# A minibinder against a bacterial BolA/IbaG family protein

The starting design was a helical minibinder of 77 residues, set against a bacterial BolA/IbaG family iron-sulfur metabolism protein. Structures and binding outcomes alike came from a computational model, and none was measured.

Target sequence: MKLCDQIQKALEAHFKTVLIRDERGDGHFVQVVCVDDIFNGQSLVARSRGINKVVLPWQEKVHAWSVKGFTFDEWERKKDTFEYQQYQHYPKY

Starting design: SLSEEEIEDYLRLFVGNAKLGNYEEIRDLADEVKDKKVLERAIRRLEDKLINAGLDEERIERVKEAIRIIREVIRER

Co-folded model of the target and the binder:
């Protein structure tokens, strides 16, 4: 099972919507978006802490790593921007 | 006020997003951090990466742009 498939599965146990971007296709530059209203009222660092607790086992395997949490209202405003069009559910198909 | 653990978490977020070129996130993080000293620490951490991390040209330009954004936020205050 590919690295992003494992990360996707782990995060979906905790957050409603999970999207991942593997920038180079090789698992070294991985960006994660989690969408869940559990993030309401949380600072950016607090949201990132919640996500990072789940993905800690994979952090040593990647060269660069980014995690971001959105509420659904926030995500509605971001999802159609160019920046977030390259995020997808794993696995494809 | 932020704990040292929280500060380190912010610094890691700045470094990760800078390497990835996530400039909107860099701006959002910088706007959320109220303590100018923490932003100055973020700049120094990023400058250290330019010198010591063996970054390719693309990553170097991304980190430089992240630094410019953080400095802009500091200047606006």
């Amino acid at each position: 099972m590919k690295l992003c498939d494992q990360i996707q599965k782990a995060l979906e146990a905790h957050f409603k919507t999970v999207l991942i971007r593997d920038e180079r296709g090789d698992g070294h530059f991985v960006q994660v978006v989690c969408v869940d209203d559990i993030f309401n009222g949380q600072s950016l660092v607090a949201r990132s802490r919640g996500i990072n607790k789940v993905v800690l086992p994979w952090q040593e395997k990647v060269h660069a790593w980014s995690v971001k949490g959105f509420t659904f209202d926030e995500w509605e405003r971001k999802k159609d921007t160019f920046e977030y069009q390259q995020y997808q559910h794993y696995p494809k198909y | 006020s932020l704990s040292e653990e929280e500060i380190e978490d912010y610094l890691r977020l700045f470094v990760g997003n800078a390497k990835l070129g996530n400039y909107e996130e860099i701006r959002d993080l910088a706007d959320e951090v109220k303590d100018k000293k923490v932003l100055e620490r973020a700049i120094r951490r990023l400058e250290d990466k330019l010198i010591n991390a063996g970054l390719d040209e693309e990553r170097i330009e991304r980190v430089k742009e992240a630094i410019r954004i953080i400095r802009e936020v500091i200047r606006e205050r």

On the binder's first helix, Asp9, Tyr10 and Leu13 gathered around Val45 of a target helix, while Leu20 lay across the target's strands. From the second helix, Glu25 and Asp28 paired with target Lys68, and Leu29 and Glu32 met target Leu44. The fourth helix faced the target's loop residues Glu23 and Arg24.

Each step made one change to the parent sequence, meaning the best design up to that point.

## Asp28 to Gln

Changing Asp28 to Gln in the second helix left predicted binding essentially unchanged. A salt bridge with target Lys68 became a hydrogen bond, and binder Asn22 lost its hydrogen bond to target Ser66. A neutral polar group seemed adequate here, but the parent sequence was kept.

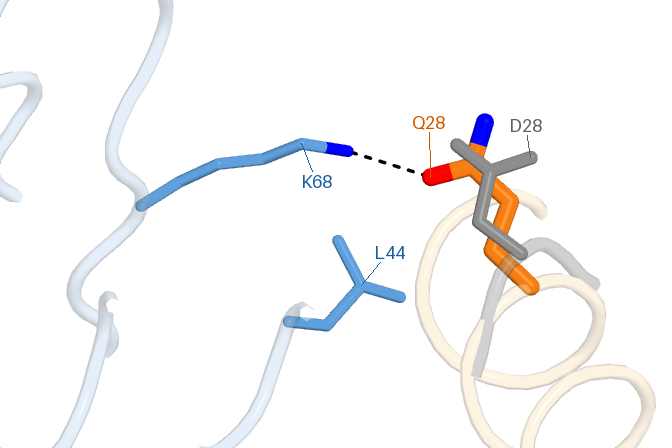
Asp28 to Gln beside target Leu44 and Lys68, with the old side chain in gray, the new one in orange and target residues in blue. The close-ups each come from a single predicted structure, whose polar contacts are dashed; the text goes by what most predictions agree on, which may be fewer bonds.

## Arg62 to Glu

With Arg62 changed to Glu in the fourth helix, the design ranked about level with the parent sequence and was not adopted. Arginine had formed a salt bridge with target Glu23, whereas glutamate found no lasting partner. That ion pair apparently contributed little.

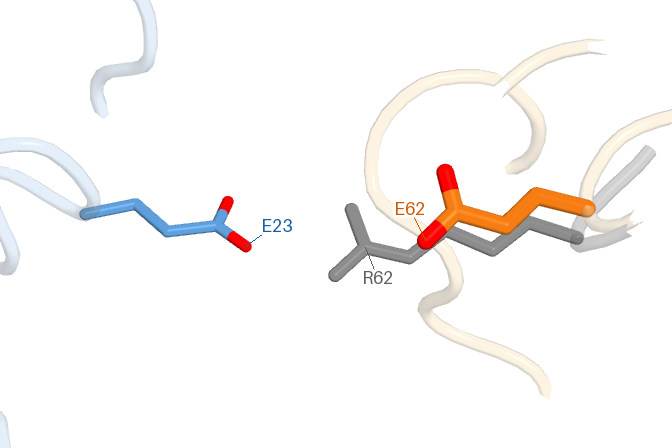
Arg62 to Glu, shown with target Glu23.

## Leu20 to Pro

Leu20 to Pro, at the end of the first helix, ranked far lower and was dropped. Leucine had rested against target Phe29, Gln31, Ala64, Trp65 and Ser66, but the proline variant could not be placed reliably. Proline restricts the backbone and lacks an amide hydrogen, so it may have distorted the helix.

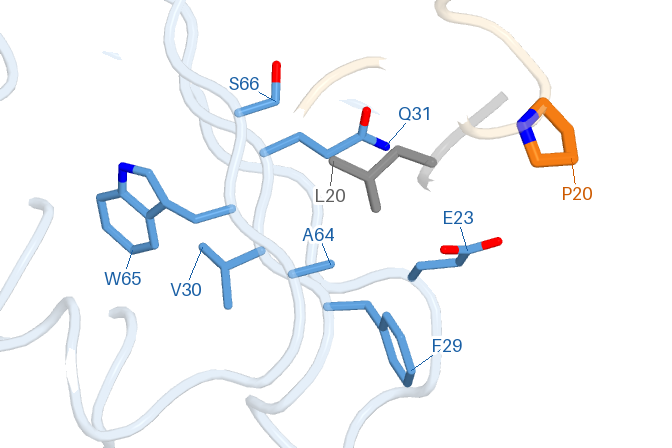
Leu20 to Pro, overlaid on the earlier design's pose near target Phe29, Gln31 and Trp65.

## Leu20 to Phe

Leu20 to Phe was predicted to boost binding greatly. Phenylalanine kept all of leucine's partners and also reached target Glu23 and Val30. In this background, the broad, flat ring probably covered the strand surface more fully. Phe20 entered the parent sequence.

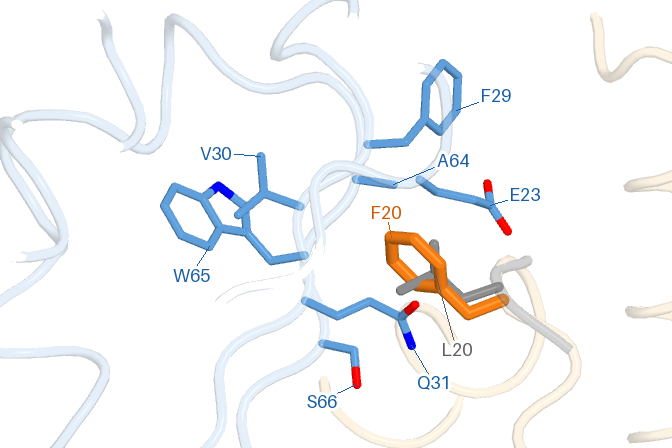
Leu20 to Phe among target Glu23, Phe29, Val30, Gln31 and Trp65.

## Asp9 to Glu

Predicted binding improved when Asp9 was changed to Glu in the first helix. Both acids touched target Val45 and formed a salt bridge with target Arg49, but glutamate also lay against that arginine, plausibly thanks to its extra methylene. Binder Glu32 gained a hydrogen bond to the backbone of target Val45. Glu9 was carried forward.

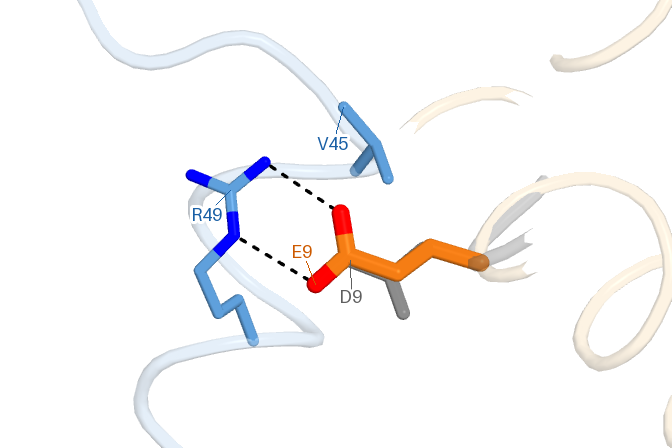
Asp9 to Glu next to target Val45 and Arg49.

## Phe20 to Met

Phe20 to Met underperformed in silico by a wide margin, so Phe20 stayed. Of the ring's target partners, methionine retained only Phe29 and Gln31, and binder Glu32 lost its bond to target Val45. The flexible chain seemed to settle poorly on the strands.

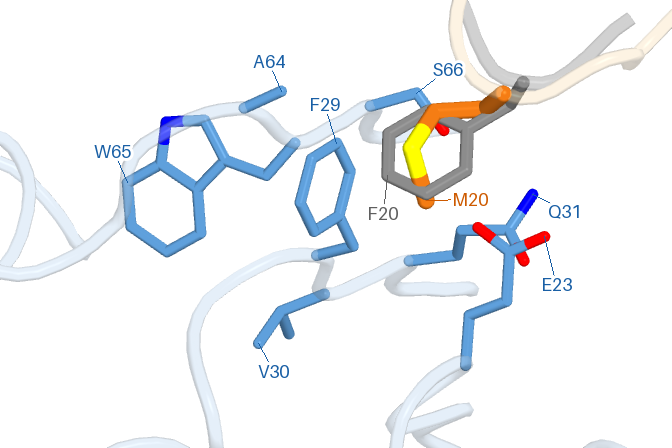
Phe20 to Met, with target Phe29, Gln31, Ala64, Trp65 and Ser66.

## Glu32 to Gln

Changing Glu32 to Gln in the second helix sharply reduced predicted binding and was rejected. Glutamate had sat against target Ser43 and Leu44 and hydrogen-bonded to the backbone of target Leu44 and Val45. Glutamine gave no dependable binding arrangement. As the two are similar in shape, charge probably mattered: a carboxylate suits the exposed backbone amides at the start of a helix.

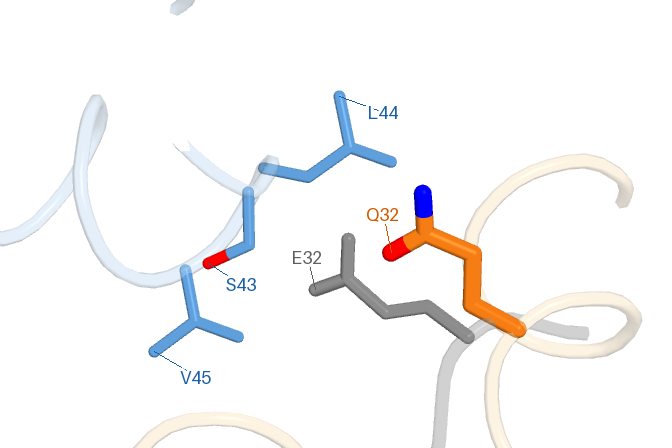
Glu32 to Gln beside target Ser43, Leu44 and Val45.

## Glu32 to Leu

The Glu32 to Leu variant ranked far below the parent sequence and was discarded. Its position on the target was uncertain. Leucine's side chain cannot make glutamate's hydrogen bonds to the target backbone, and hydrophobicity was apparently no substitute.

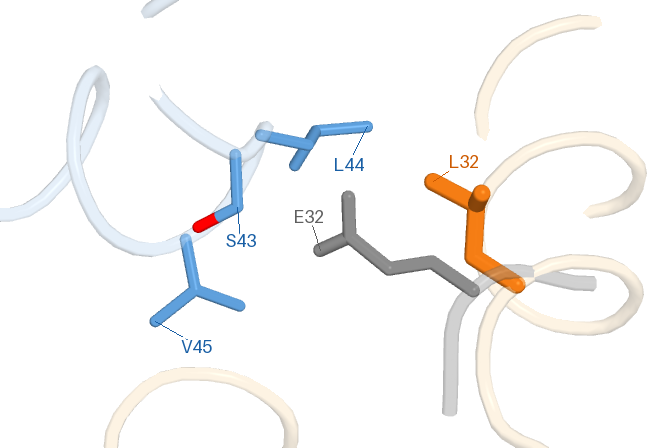
Glu32 to Leu, drawn with target Ser43, Leu44 and Val45.

## Phe20 to Leu

Returning Phe20 to Leu was predicted to diminish binding greatly. Contacts with target Glu23 and Val30 disappeared, and target Arg49 switched its salt bridge from binder Glu9 to Glu5. The ring's advantage over leucine thus held with Glu9 present, and Phe20 was retained.

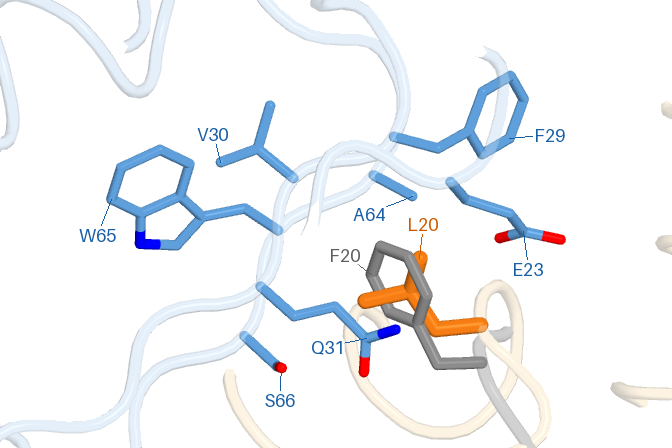
Phe20 to Leu among target Glu23, Phe29, Val30, Gln31 and Trp65.

## Glu6 to Phe

Glu6 to Phe, in the first helix, ranked lower and was set aside. A salt bridge with target Arg49 gave way to simple packing. That arginine also traded its bridge with binder Glu9 for one with binder Glu5. The ring may have disturbed a more favorable arrangement of acids around the positive charge.

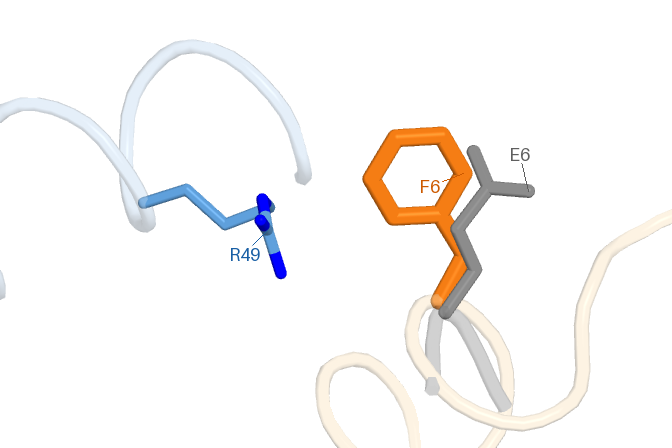
Glu6 to Phe alongside target Arg49.

## Glu9 to Ala

Predicted binding fell steeply on changing Glu9 to Ala, so Glu9 remained. Alanine still touched target Arg49 but gave up the salt bridge and the contact with target Val45, to which binder Glu32 also lost its hydrogen bond. Binder Glu5 paired with the arginine instead, yet the result suggested that position 9 needed its own charge and reach.

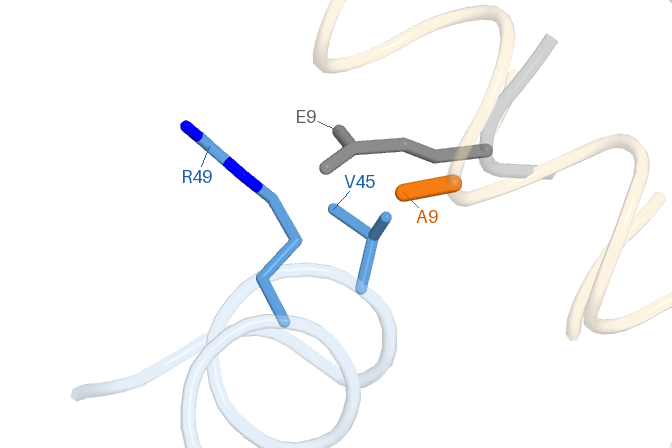
Glu9 to Ala near target Val45 and Arg49.

## Tyr10 to Leu

Tyr10 to Leu, in the first helix, underperformed in silico and was not kept. Either side chain contacted target Val45, but with leucine, binder Glu9 and Leu13 no longer did, while binder Glu32 began to pack there. Tyrosine may have helped seat its neighbors around the valine.

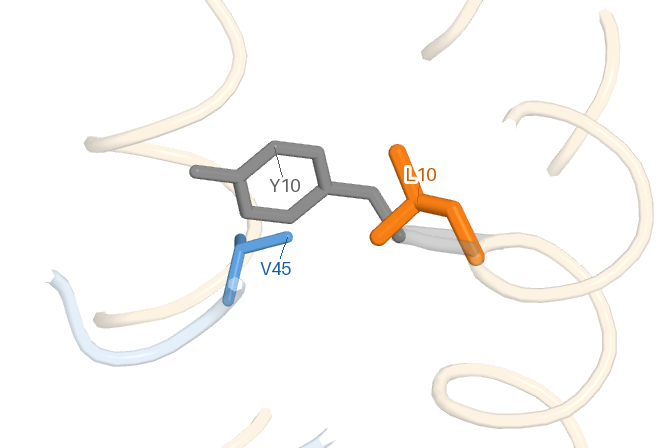
Tyr10 to Leu beside target Val45.

## Glu32 to Trp

Changing Glu32 to Trp greatly reduced predicted binding, and the parent sequence stood. No reliable placement emerged. The bulky indole cannot accept backbone hydrogen bonds as glutamate can, and all three replacements were consistent with a need for a carboxylate here.

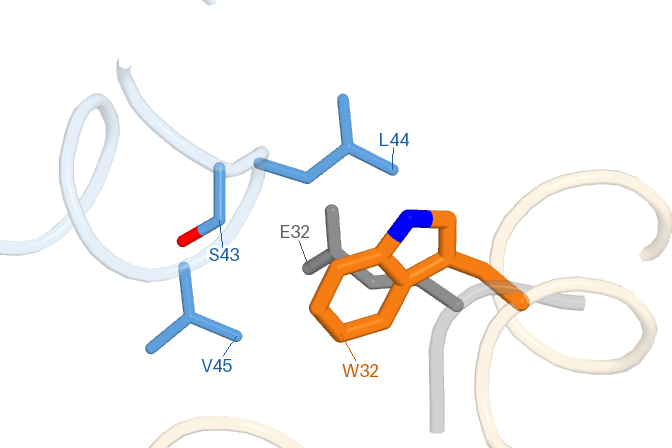
Glu32 to Trp, shown with target Ser43, Leu44 and Val45.

## Glu25 to Tyr

Glu25 to Tyr, in the second helix, outperformed the parent sequence in silico. Tyrosine gave up the salt bridge with target Lys68 but still lay against it, and added packing with target Leu44 and Phe70. Binder Tyr23 and Tyr25 made backbone hydrogen bonds to target Glu83, and binder Asn17 bonded to target Lys68.

These gains apparently outweighed the losses, which included the contacts of binder Phe20 with target Val30 and of binder Glu32 with the target's Val45 backbone. An aromatic ring plausibly suited this partly hydrophobic patch. Tyr25 joined the parent sequence.

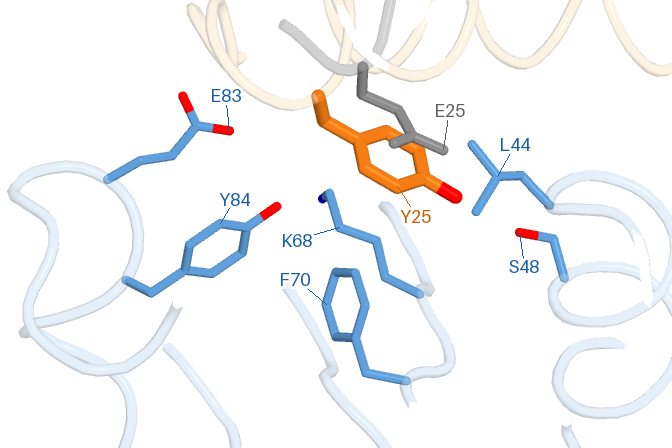
Glu25 to Tyr among target Leu44, Lys68, Phe70 and Glu83.

## Glu24 to Asp

Predicted binding was about the same after changing Glu24 to Asp in the second helix. The shorter acid kept the salt bridge with target Lys78 and the backbone hydrogen bond to target Glu83. It shed a hydrogen bond to target Thr81 and packing against target Thr81, Glu83 and Tyr84, which therefore seemed dispensable. Glu24 stayed.

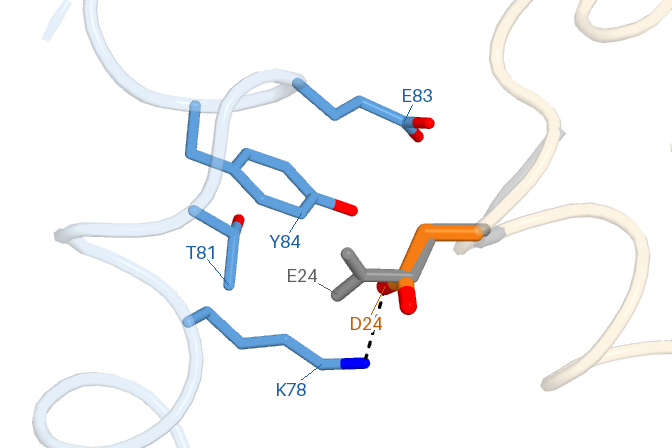
Glu24 to Asp near target Lys78, Thr81, Glu83 and Tyr84.

## Glu24 to Arg

Glu24 to Arg was predicted to diminish binding and was dropped. Although the acid had sat near the like charge of target Glu83, arginine merely grazed that residue and lost the bridge to target Lys78. Binder Asn22 and Tyr23 also let go of target Glu83, and binder Tyr25 of target Phe70. Together with the aspartate result, this suggested a preference for negative charge here.

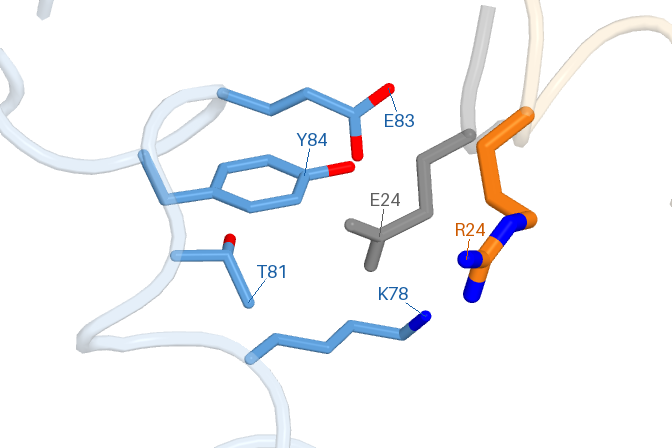
Glu24 to Arg, drawn with target Lys78, Thr81, Glu83 and Tyr84.

## Phe20 to Val

Phe20 to Val ranked about level with the parent sequence, which kept Phe20. Valine only brushed target Gln31 in place of the ring's broad packing, and binder Asn17 moved its hydrogen bond from target Lys68 to Ser66. The contacts did not explain why valine was tolerated when leucine and methionine had not been. Tyr25 might have lessened reliance on this site, but valine was never tried without it.

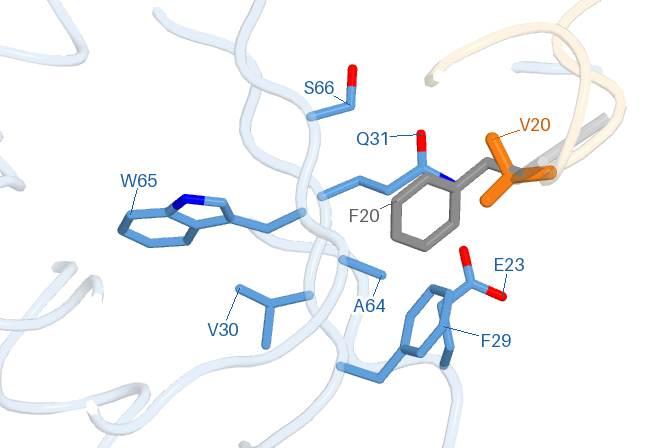
Phe20 to Val among target Phe29, Gln31, Ala64, Trp65 and Ser66.

## Asn17 to Tyr

With Asn17 changed to Tyr in the first helix, the design ranked far lower and was rejected. The hydrogen bond to target Lys68 was replaced by packing against target Ser66 and Lys68 and a bond to the target's Val67 backbone. Binder Asn22 shifted from target Glu83 to Ser66 and Lys68, while binder Tyr23 and Glu24 lost hydrogen bonds to target Glu83 and Thr81, respectively. Despite its own new contacts, the large ring may have displaced the neighboring segment.

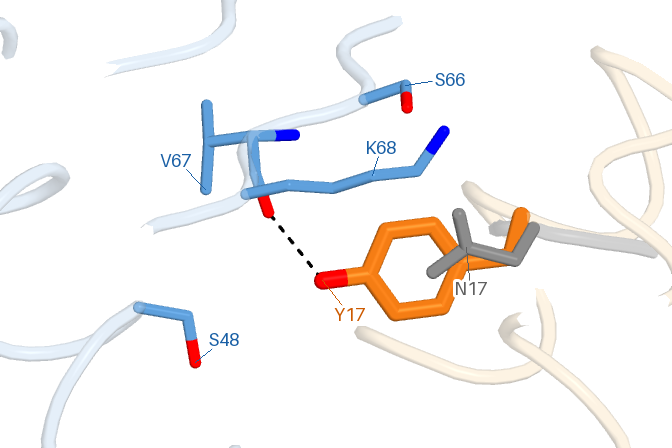
Asn17 to Tyr beside target Ser48, Ser66, Val67 and Lys68.

## Glu6 to Asp

Glu6 to Asp made little difference to predicted binding and was not adopted. In this parent sequence Glu6 hardly reached target Arg49. Aspartate formed a salt bridge with it while binder Glu9 lost its own, so one pairing probably just replaced another.

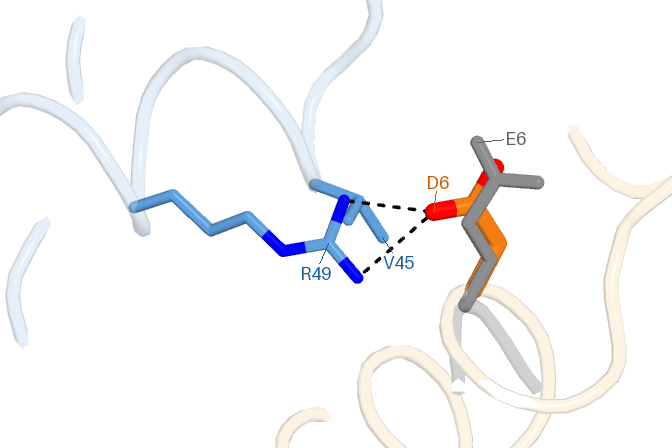
Glu6 to Asp, shown with target Val45 and Arg49.

## The design with Asp9 to Glu, Leu20 to Phe and Glu25 to Tyr

The best design carried these three changes. It ranked far higher than the start, and its interface was predicted with confidence.

Final design: SLSEEEIEEYLRLFVGNAKFGNYEYIRDLADEVKDKKVLERAIRRLEDKLINAGLDEERIERVKEAIRIIREVIRER

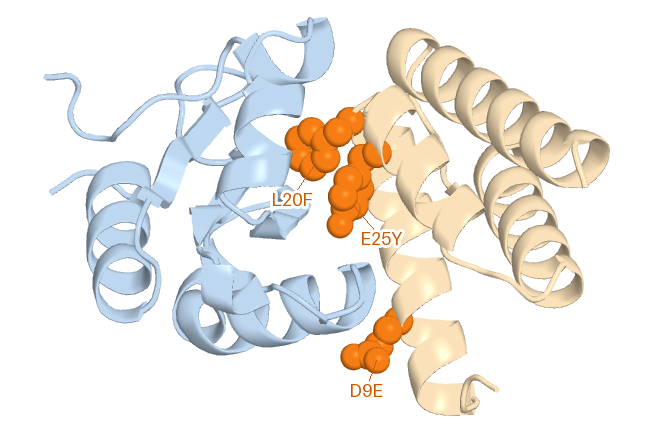
The whole final complex, with the target in pale blue, the binder in pale orange and the side chains that differ from the start as orange spheres.

Along the target helix, the predictions favored glutamate at binder position 32, facing the backbone at target Leu44, and glutamate at position 9, reaching target Val45 and Arg49. They preferred tyrosine to leucine at position 10. Over the target's strands they favored aromatic rings at binder positions 20 and 25, although valine sufficed at 20 in the design containing Tyr25, and a small polar asparagine at 17. Either acid served at position 24, opposite target Lys78, and at position 6, near target Arg49. The salt bridges from binder positions 28 and 62 mattered little when tested.

The predictions argued against removing the carboxylate at binder positions 9 or 32, reversing the charge at 24, placing a bulky ring at 6 or 17, and using proline, methionine or leucine instead of phenylalanine at 20.